Engineer: How does a nanobody grip a surface that mixes greasy helical patches, bulky tryptophans, exposed loop backbone and scattered charges? It has to cover the nonpolar parts without leaving buried polar groups short of partners. The target is L-rhamnose 1-epimerase.

Target sequence: MRRVAQVIGLRPGKAAEYRELHRAVPGPVLDRLRRSHIANYSIHLLGDRLFSYFEYHGEDLAADLALMADDPATQEWWRLTAPCQRPVDEAGPGAWWASGEQVFLME

Starting nanobody: EVQLVESGGGLVQPGGSLRLSCAASGFKMEFYLMSWVRQAPGKGLEWVATINLLGDRIDYVDSVQGRFTISRDNAKKSLYLQMNSLRAEDTAVYYCARNLFYFGGGPSEYDKRGQGTLVTVSS

Folding the sequences together gives this model.
């Protein structure tokens, strides 16, 4: 099991839209996440940033993320959410969400 | 089937220009970050440029900043690289690549790549 924590920025004026979108995430999007072995997925909004956390229970995260990228329901969902988001400088070239290093765990 | 087909390479003198094209098929390009990477003779892959989903964030490797311009046309499923002020060190096979949306893309993390197009900058 992997614990993944990530951060992305919100574009100016998009926080309310982002909140509204997440009041009712489509069932097929949630189903794709489950089939990609993602659990305990949460997104926290603070200021102009989004902090996500999820637990990955699969064997190949890159492969499971690729299945999400090819999923029609997920693609339509990202058409709505991606315009609200803005990569942070820490993400580096070619990245969208920036991954954080785990520096503490209490089970 | 996912395909990426590069074209537009060739022989050009130092200081010259070339425009590379990449035709994408078998996937909805608008949902991927798209990149150009290159491999000089005897070297590993080097990341060159990336353009985000909407085309409003673009990143370049320092050595090409100001000389190269990446662009995309999602309706035509095409990615472009305008290369100006070419130098001998730009000689490489250039590849079109797609990045996973949620996975941080380093040069070695592309999930699909084309066959490449050769650019030779030589007197």

Analyst: Every structure here is a computed model, and every binding effect is predicted from those models, not measured. Numbering runs sequentially along each chain, with no antibody scheme. All swaps are in the binder, and each step is compared with the working design, the best so far.

Engineer: Assess whether D56S, Y102M and F103D together damage predicted binding.

Analyst: They do; predicted binding suffers. In CDR2, D56 forms a salt bridge with the target's R11, while in CDR3, Y102 and F103 lie against the target's W78 and L65. The variant has no reliable placement, so I can only infer a cost from losing a charge pair and aromatic surface at once. The starting sequence remains the working design.

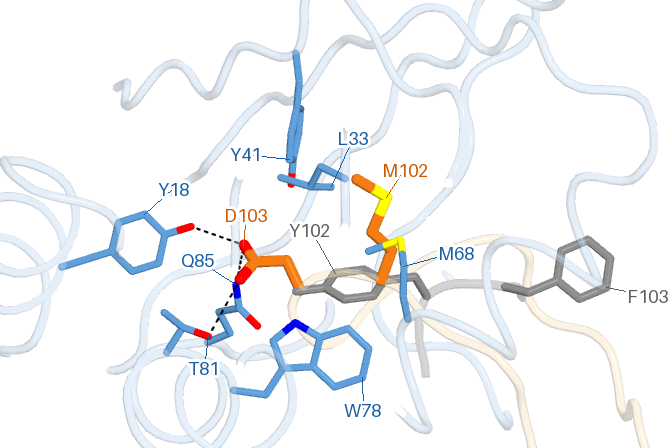
Y102M and F103D are shown with target residues including Y41, M68 and W78, with old side chains gray, new ones orange and the target's residues blue. Dashes in these pictures mark polar contacts in a single prediction; a bond that most other predictions lack is treated as absent in the text.

Engineer: Does Y32A with R98F weaken the modelled interaction?

Analyst: No, it is predicted to be essentially unaffected. Y32 in CDR1 rests on the target's A69 and hydrogen-bonds to its D70, which R98 in CDR3 only grazes. Alanine gives up both ring and hydroxyl, so those contacts don't explain the tolerance, and the new pose is uncertain. Neither swap is kept.

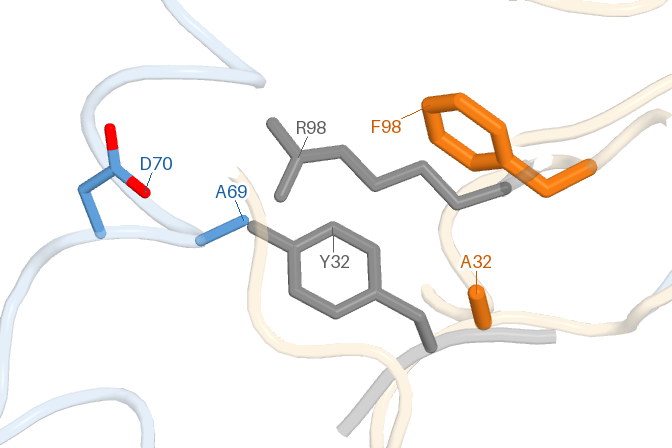
Y32A and R98F are shown with the target's A69 and D70.

Engineer: Will F31Y with T50V let the binder engage more strongly in the model?

Analyst: No, it is expected to engage less strongly. F31 in CDR1 sits against the target's helical Q75, W78 and R79, and T50 in CDR2 meets the target's G94. One swap adds a hydroxyl and the other removes one, but without a dependable pose I can't separate their effects. Both are dropped.

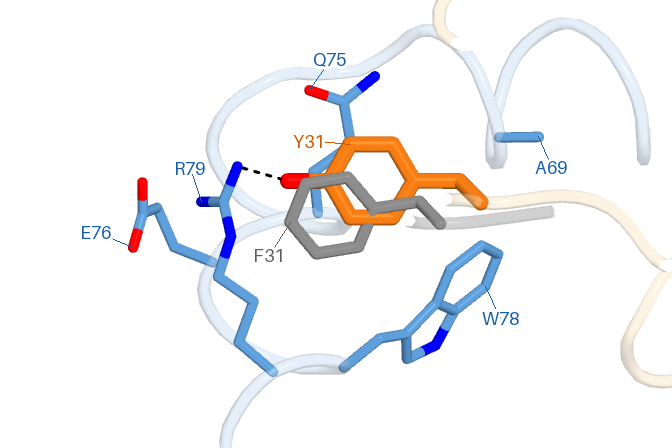
F31Y is shown with target residues including Q75, W78 and R79.

Engineer: Is K28N with Y102F a predicted gain in affinity?

Analyst: Yes, predicted affinity improves. K28 in CDR1 only brushes the target's Q75 and E76, whereas the shorter N28 hydrogen-bonds to that glutamine. F102 keeps the contact with the target's W78, adds its L65, and uses backbone to hydrogen-bond to its Q6. The binder's L33 slips off the target's G94. A ring without a hydroxyl may suit the greasy patch better, though either swap could be responsible. Both enter the working design.

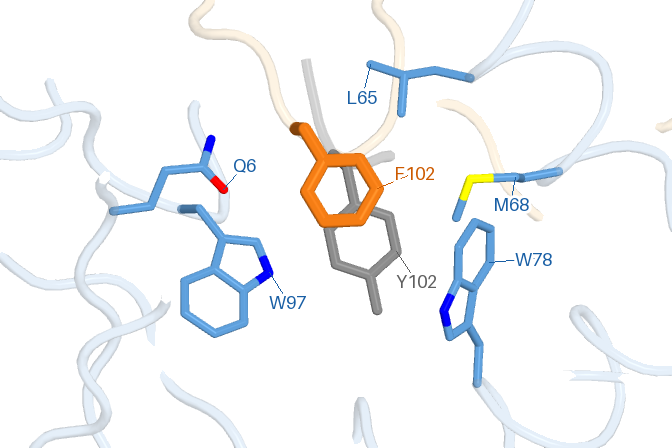
Y102F is shown with target residues including Q6, L65 and W78.

Engineer: Assess whether F101M, F102I and F103D damage predicted binding.

Analyst: They don't; predicted binding is stable. In CDR3, M101 still covers the target's W78 and W96, and I102 its L65 and W78, although the bond to its Q6 goes. D103 leaves the target's L61 and L65 and just skims its W97. Elsewhere, binder N99 gains packing against target G94, and binder L54 leaves target P83. Nonaromatic hydrophobes seem able to serve at 101 and 102, but the working design stays as it is.

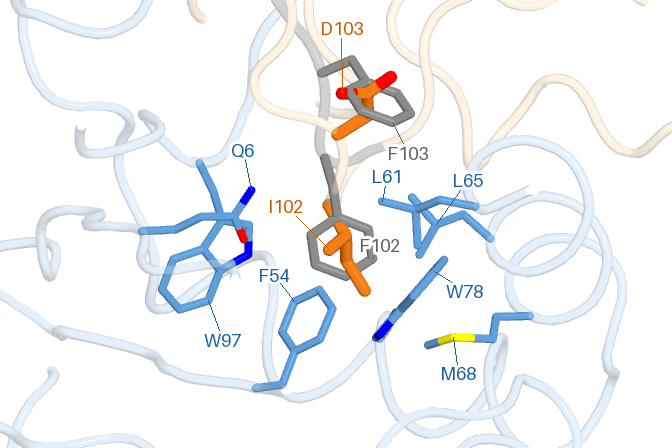
F103D and F102I are shown with target residues including L61, L65, W78 and W97.

Engineer: Does F31D weaken the modelled interaction?

Analyst: Yes, it is predicted to weaken it greatly. Aspartate replaces the ring lying across the target's Q75, W78 and R79, and no trustworthy pose emerges. An acid near an arginine can look attractive, but this patch probably needs broad nonpolar cover, and stripping water from a carboxylate is costly. F31 stays.

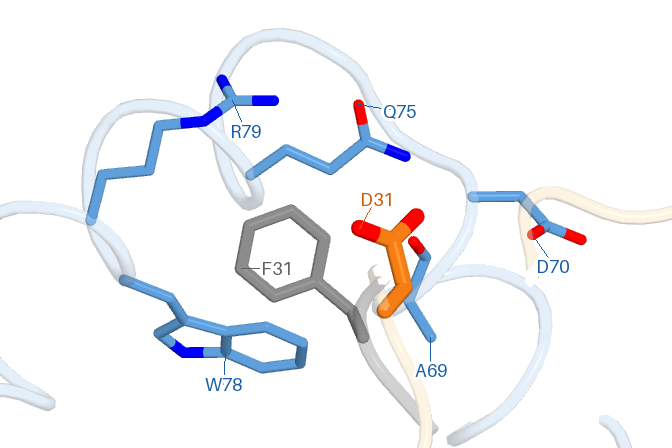
F31D, laid onto the earlier design's pose, is shown with target residues including Q75, W78 and R79.

Engineer: Will F31Y alone give stronger predicted engagement?

Analyst: No, predicted engagement is weaker. This time the added hydroxyl is the only change. The variant can't be placed with confidence, but I infer that the space beside the target's Q75, W78 and R79 lacks either room or a partner for a polar tip. Phenylalanine is retained.

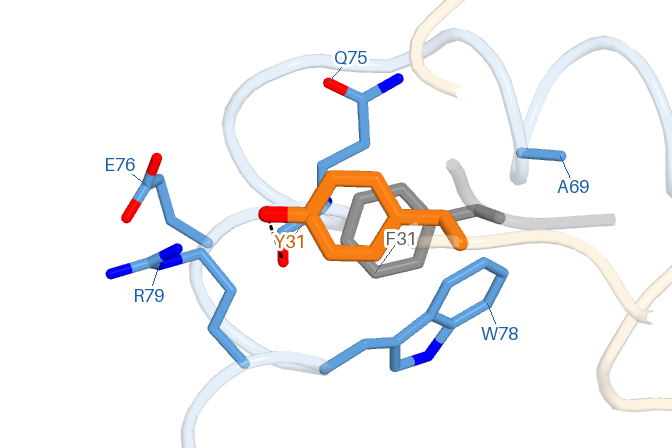
F31Y is shown with the target's A69, Q75, E76, W78 and R79.

Engineer: Is N28Y with Y32F a gain in computed affinity?

Analyst: No, the pair reduces computed affinity. In the working design, N28 hydrogen-bonds to the target's Q75 and Y32 leans on its A69. A bulky ring at 28 might disrupt that short polar link, or the hydroxyl at 32 might matter, but the new geometry is unresolved. Neither is carried forward.

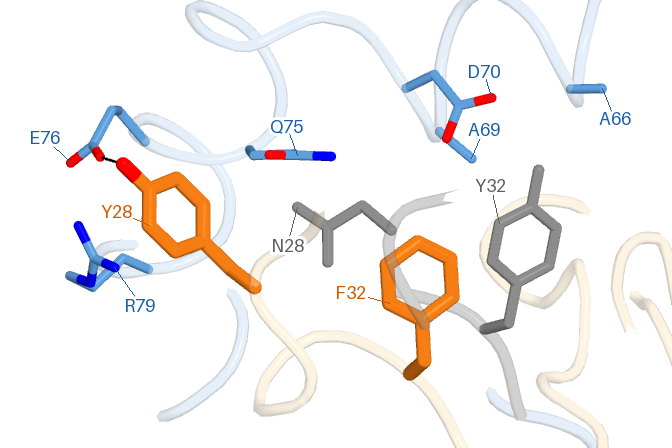
Y32F and N28Y are shown with target residues including A69, D70 and Q75.

Engineer: Assess whether F102M with F103Y damages modelled binding.

Analyst: It doesn't; modelled binding holds steady. M102 keeps the target's W78 and the backbone bond to its Q6, but lets go of its L65. Y103 stays on the target's L61 and L65 and adds a hydrogen bond to its R2. Binder L54 also loses target P83. Gains and losses may cancel, and the working design is unchanged.

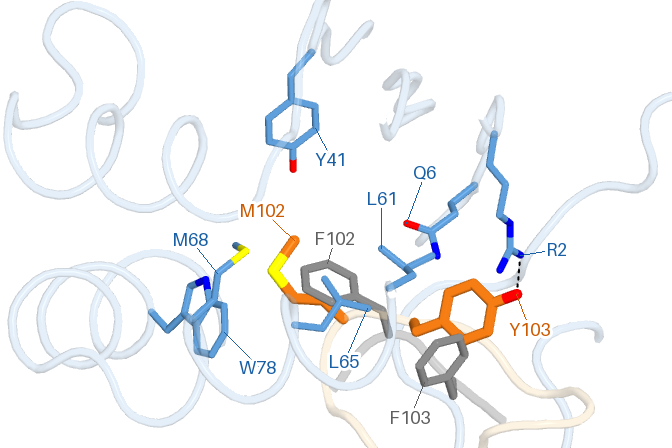
F102M and F103Y are shown with target residues including R2, Q6, L65 and W78.

Engineer: Does F31V with Y32W weaken the predicted interaction?

Analyst: Yes, the predicted interaction weakens. Valine offers less reach across the target's Q75, W78 and R79, while tryptophan puts more bulk where Y32 meets the target's A69. Underfilling and crowding are both plausible, and there is no settled pose to decide between them. Both swaps are discarded.

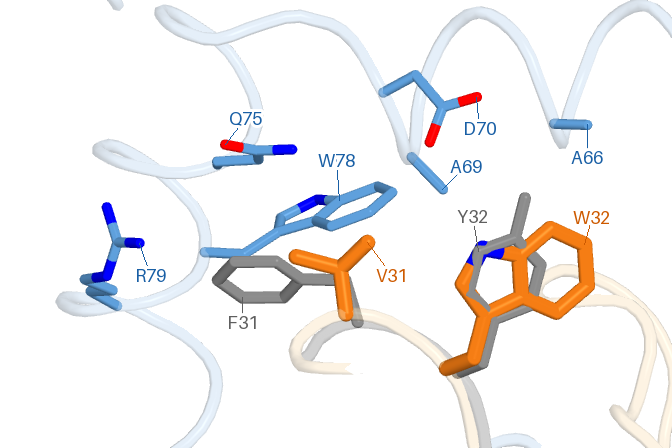
F31V and Y32W, laid onto the earlier design's pose, are shown with target residues including A69, W78 and R79.

Engineer: Will F101R, F102M and G104S let the modelled binder engage more strongly?

Analyst: No, less strongly, by prediction. F101 and F102 flank the target's W78 and also cover its W96 and L65 respectively, while G104 in CDR3 hardly reaches its A95. A charged arginine amid that nonpolar packing is a reasonable suspect, but it isn't isolated and the variant's placement is unclear. None is kept.

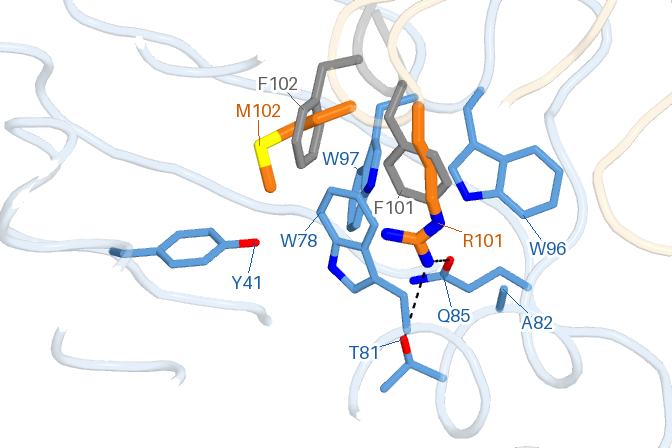
F102M and F101R are shown with target residues including W78, W96 and W97.

Engineer: Is L54F with F101I an expected gain in affinity?

Analyst: Yes, affinity is expected to improve. In CDR2, L54 meets only the target's P83, whereas the broader phenylalanine spans its A82, P83 and W96. I101 holds the target's W78 and W96 and adds a backbone-to-backbone hydrogen bond with its W97. Binder R57 loses a hydrogen bond to the backbone of target P87. The wider cover and new bond apparently outweigh that loss, and both swaps join the working design.

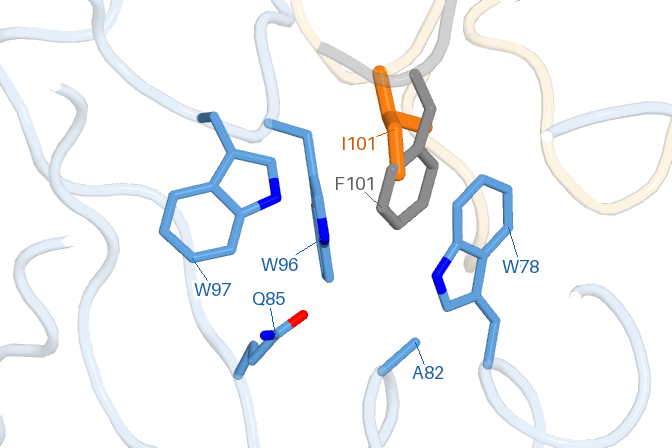
F101I is shown with target residues including W78, W96 and W97.

Engineer: Assess whether L33A, T50N and G104A damage computed binding.

Analyst: They do; computed binding suffers. In CDR1, A33 keeps the target's G94 but loses its A95. N50 adds the target's P93 and a hydrogen bond to its G94 backbone, and the A104 backbone bonds to the target's Q6 and S99. However, binder L100 comes off target L65 and A66, and binder I101 off target W96. The new polar links seem not to repay the lost nonpolar packing, so the swaps are dropped.

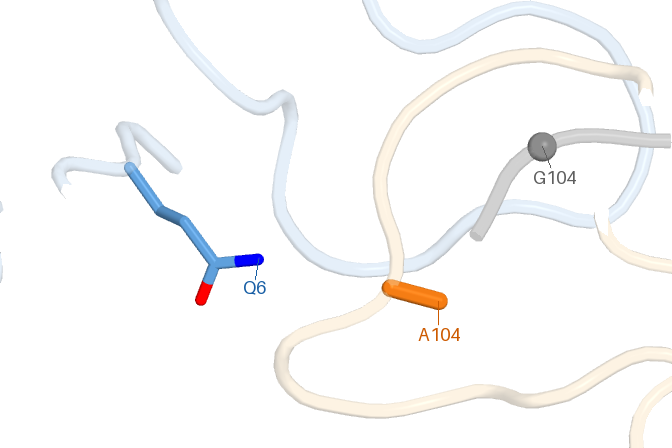
G104A is shown with the target's Q6, with the old binder laid onto the new pose.

Engineer: Do F31S, F54V and G104W weaken the modelled interaction?

Analyst: Yes, the predicted weakening is severe. The binder gives up the ring on the target's Q75, W78 and R79 and the ring on its A82, P83 and W96, while a large indole replaces glycine near its A95. No credible pose results. The loss fits the earlier sensitivity of position 31, though any of these swaps could contribute. The working design stands.

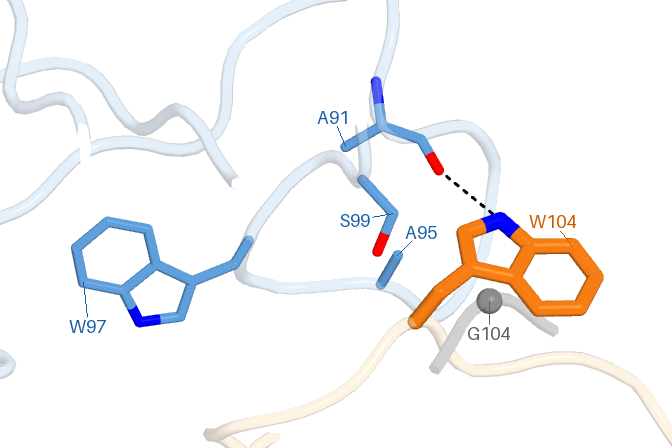
G104W is shown with the target's A91, A95, W97 and S99.

Engineer: Will F103Y alone strengthen predicted engagement?

Analyst: Yes, the binder is predicted to engage more strongly. F103 touches the target's helical A62 and L65. Y103 lies on the target's L61 and L65 and extends to its strand residues V4, Q6 and F54. Other contacts shift too: binder L33 gains target W96, binder N99 gains target G94, and binder F102 reaches the target's own L33. In exchange, binder T50 leaves target G94, binder L100 leaves target A62, and binder I101 loses its bond to target W97.

The longer side chain may seat the loop better between helix and strand. Its earlier neutral showing came with F102M and a different working design, so context probably matters. Y103 is kept.

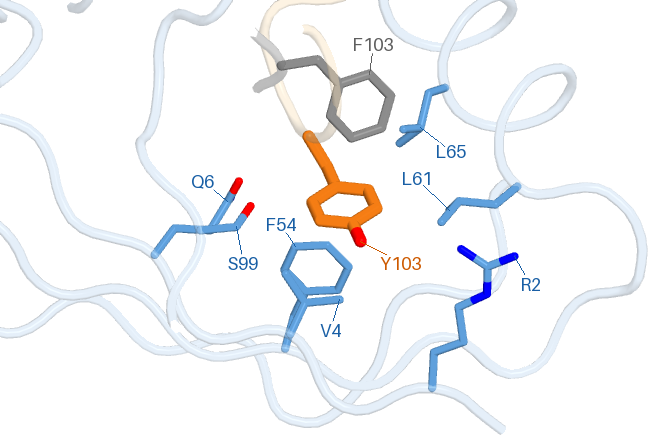
F103Y is shown with target residues including V4, Q6, F54, L61 and L65, with the old binder laid onto the new pose.

Engineer: Are L33I, G104S and G105E a predicted gain in affinity?

Analyst: Yes, predicted affinity rises. I33 covers the target's G94, A95 and W96 just as leucine does, and S104 makes only glancing contact. E105 in CDR3 turns a marginal position into a salt bridge with the target's R2. Binder R57 gains hydrogen bonds to the backbone of target V88 and A91, while binder N28 loses packing against target Q75. The charge pair is an appealing explanation, though it isn't tested alone. All three are carried forward.

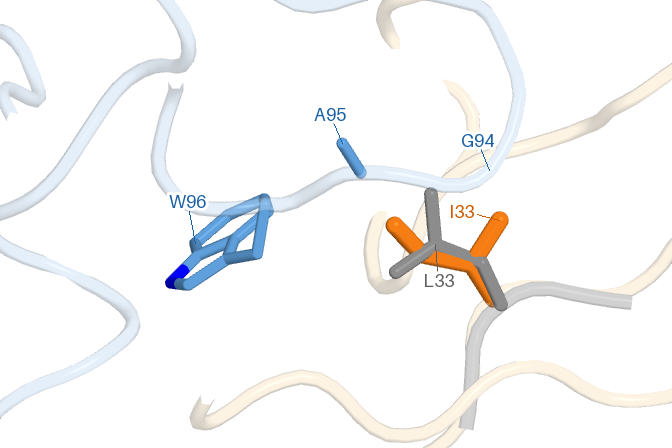
L33I is shown with the target's G94, A95 and W96.

Engineer: Assess whether D56E, N99L and L100N damage predicted binding.

Analyst: They don't; binding is predicted to be stable. E56 preserves the salt bridge to the target's R11. In CDR3, L99 only grazes the target's G94, and N100 stays on its L65, trading its A66 for a hydrogen bond to the L65 backbone. Binder R57 exchanges its backbone bonds for packing against target G92, and binder N28 settles back against target Q75. These look like even trades, and none is adopted.

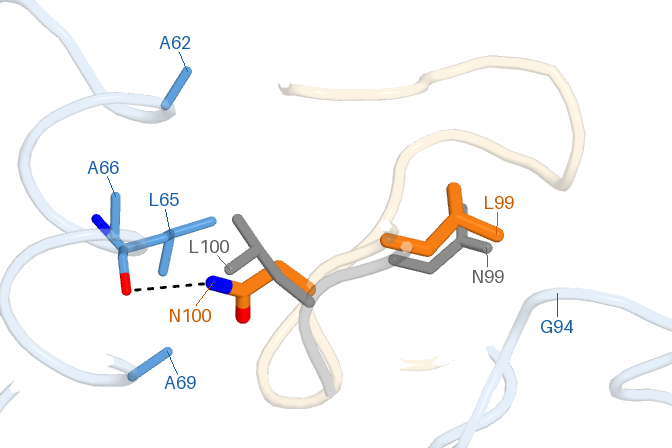
L100N and N99L are shown with target residues including L65, A66 and G94.

Engineer: Does T50V weaken the computed interaction?

Analyst: No, the computed interaction is essentially unaffected. Threonine and valine have similar shapes, and both rest on the target's P93, so the hydroxyl seems dispensable here. The working design keeps T50.

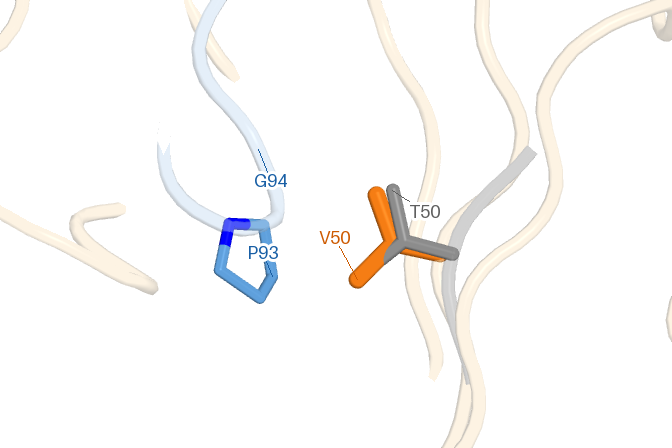
T50V is shown with the target's P93 and G94.

Engineer: Will N52D, D56E and N99L let the binder engage more strongly in the model?

Analyst: Yes, stronger engagement is predicted. Each position keeps its partner: D52 in CDR2 has the target's W96, E56 its R11, and L99 its G94. Elsewhere, binder R98 forms a salt bridge with target D70, binder T50 moves from target P93 to G94, and binder Y103 leaves target F54. D56E and N99L also appear in a neutral step, so the difference could lie in adding N52D or in keeping L100. The direct contacts don't settle it. All three swaps are kept.

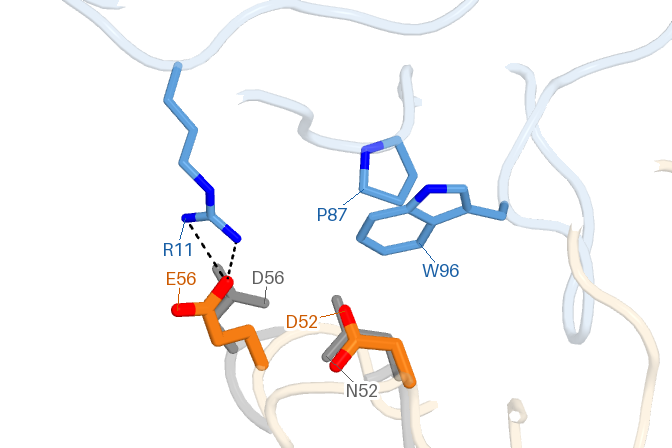
N52D and D56E are shown with the target's R11, P87 and W96.

Engineer: Which design comes out best overall?

Analyst: The one from that step. It carries K28N, L33I, N52D, L54F, D56E, N99L, F101I, Y102F, F103Y, G104S and G105E. Its predicted binding is far better than the starting nanobody's, and its interface is modelled with confidence.

Final sequence: EVQLVESGGGLVQPGGSLRLSCAASGFNMEFYIMSWVRQAPGKGLEWVATIDLFGERIDYVDSVQGRFTISRDNAKKSLYLQMNSLRAEDTAVYYCARLLIFYSEGPSEYDKRGQGTLVTVSS

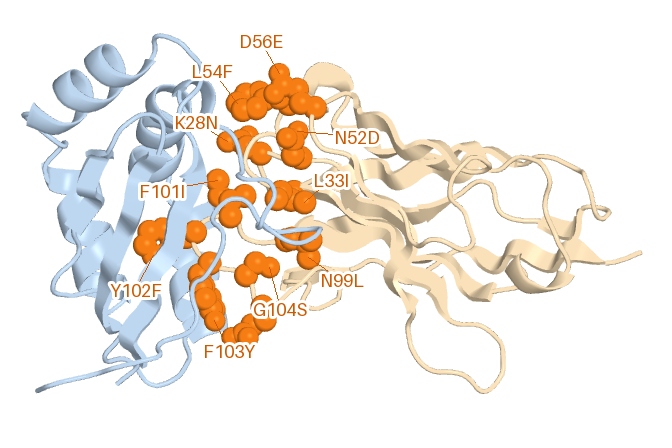
The whole final complex is shown with the target pale blue, the binder pale orange and the side chains that differ from the start as orange spheres.

Engineer: What does this target want from a binder?

Analyst: The predictions favor a nonpolar core around the target's W78, W96 and L65. The clearest preference is phenylalanine at binder position 31, where even tyrosine falls short. Positions 101 and 102 suit hydrophobes, not necessarily aromatic ones: the best design sets isoleucine against the target's tryptophans, and phenylalanine among its L33, I38, Y41, F54, L65, M68 and W78. In that setting tyrosine is favored at 103, where it ends up combining packing with a hydrogen bond to the target's R2. The binder's I33, F54 and L100 extend the nonpolar cover.

Around that core, the favored design matches charges, with binder E30, E56 and E105 facing target R79, R11 and R2, and binder R98 facing target D70. Binder N28 and R57 supply hydrogen bonds, though none of these polar contacts is tested alone. Position 50 accepts threonine or valine. The predictions argue against making position 31 small, charged or hydroxyl-bearing and, more tentatively, against arginine at 101 or giving up core packing for extra hydrogen bonds.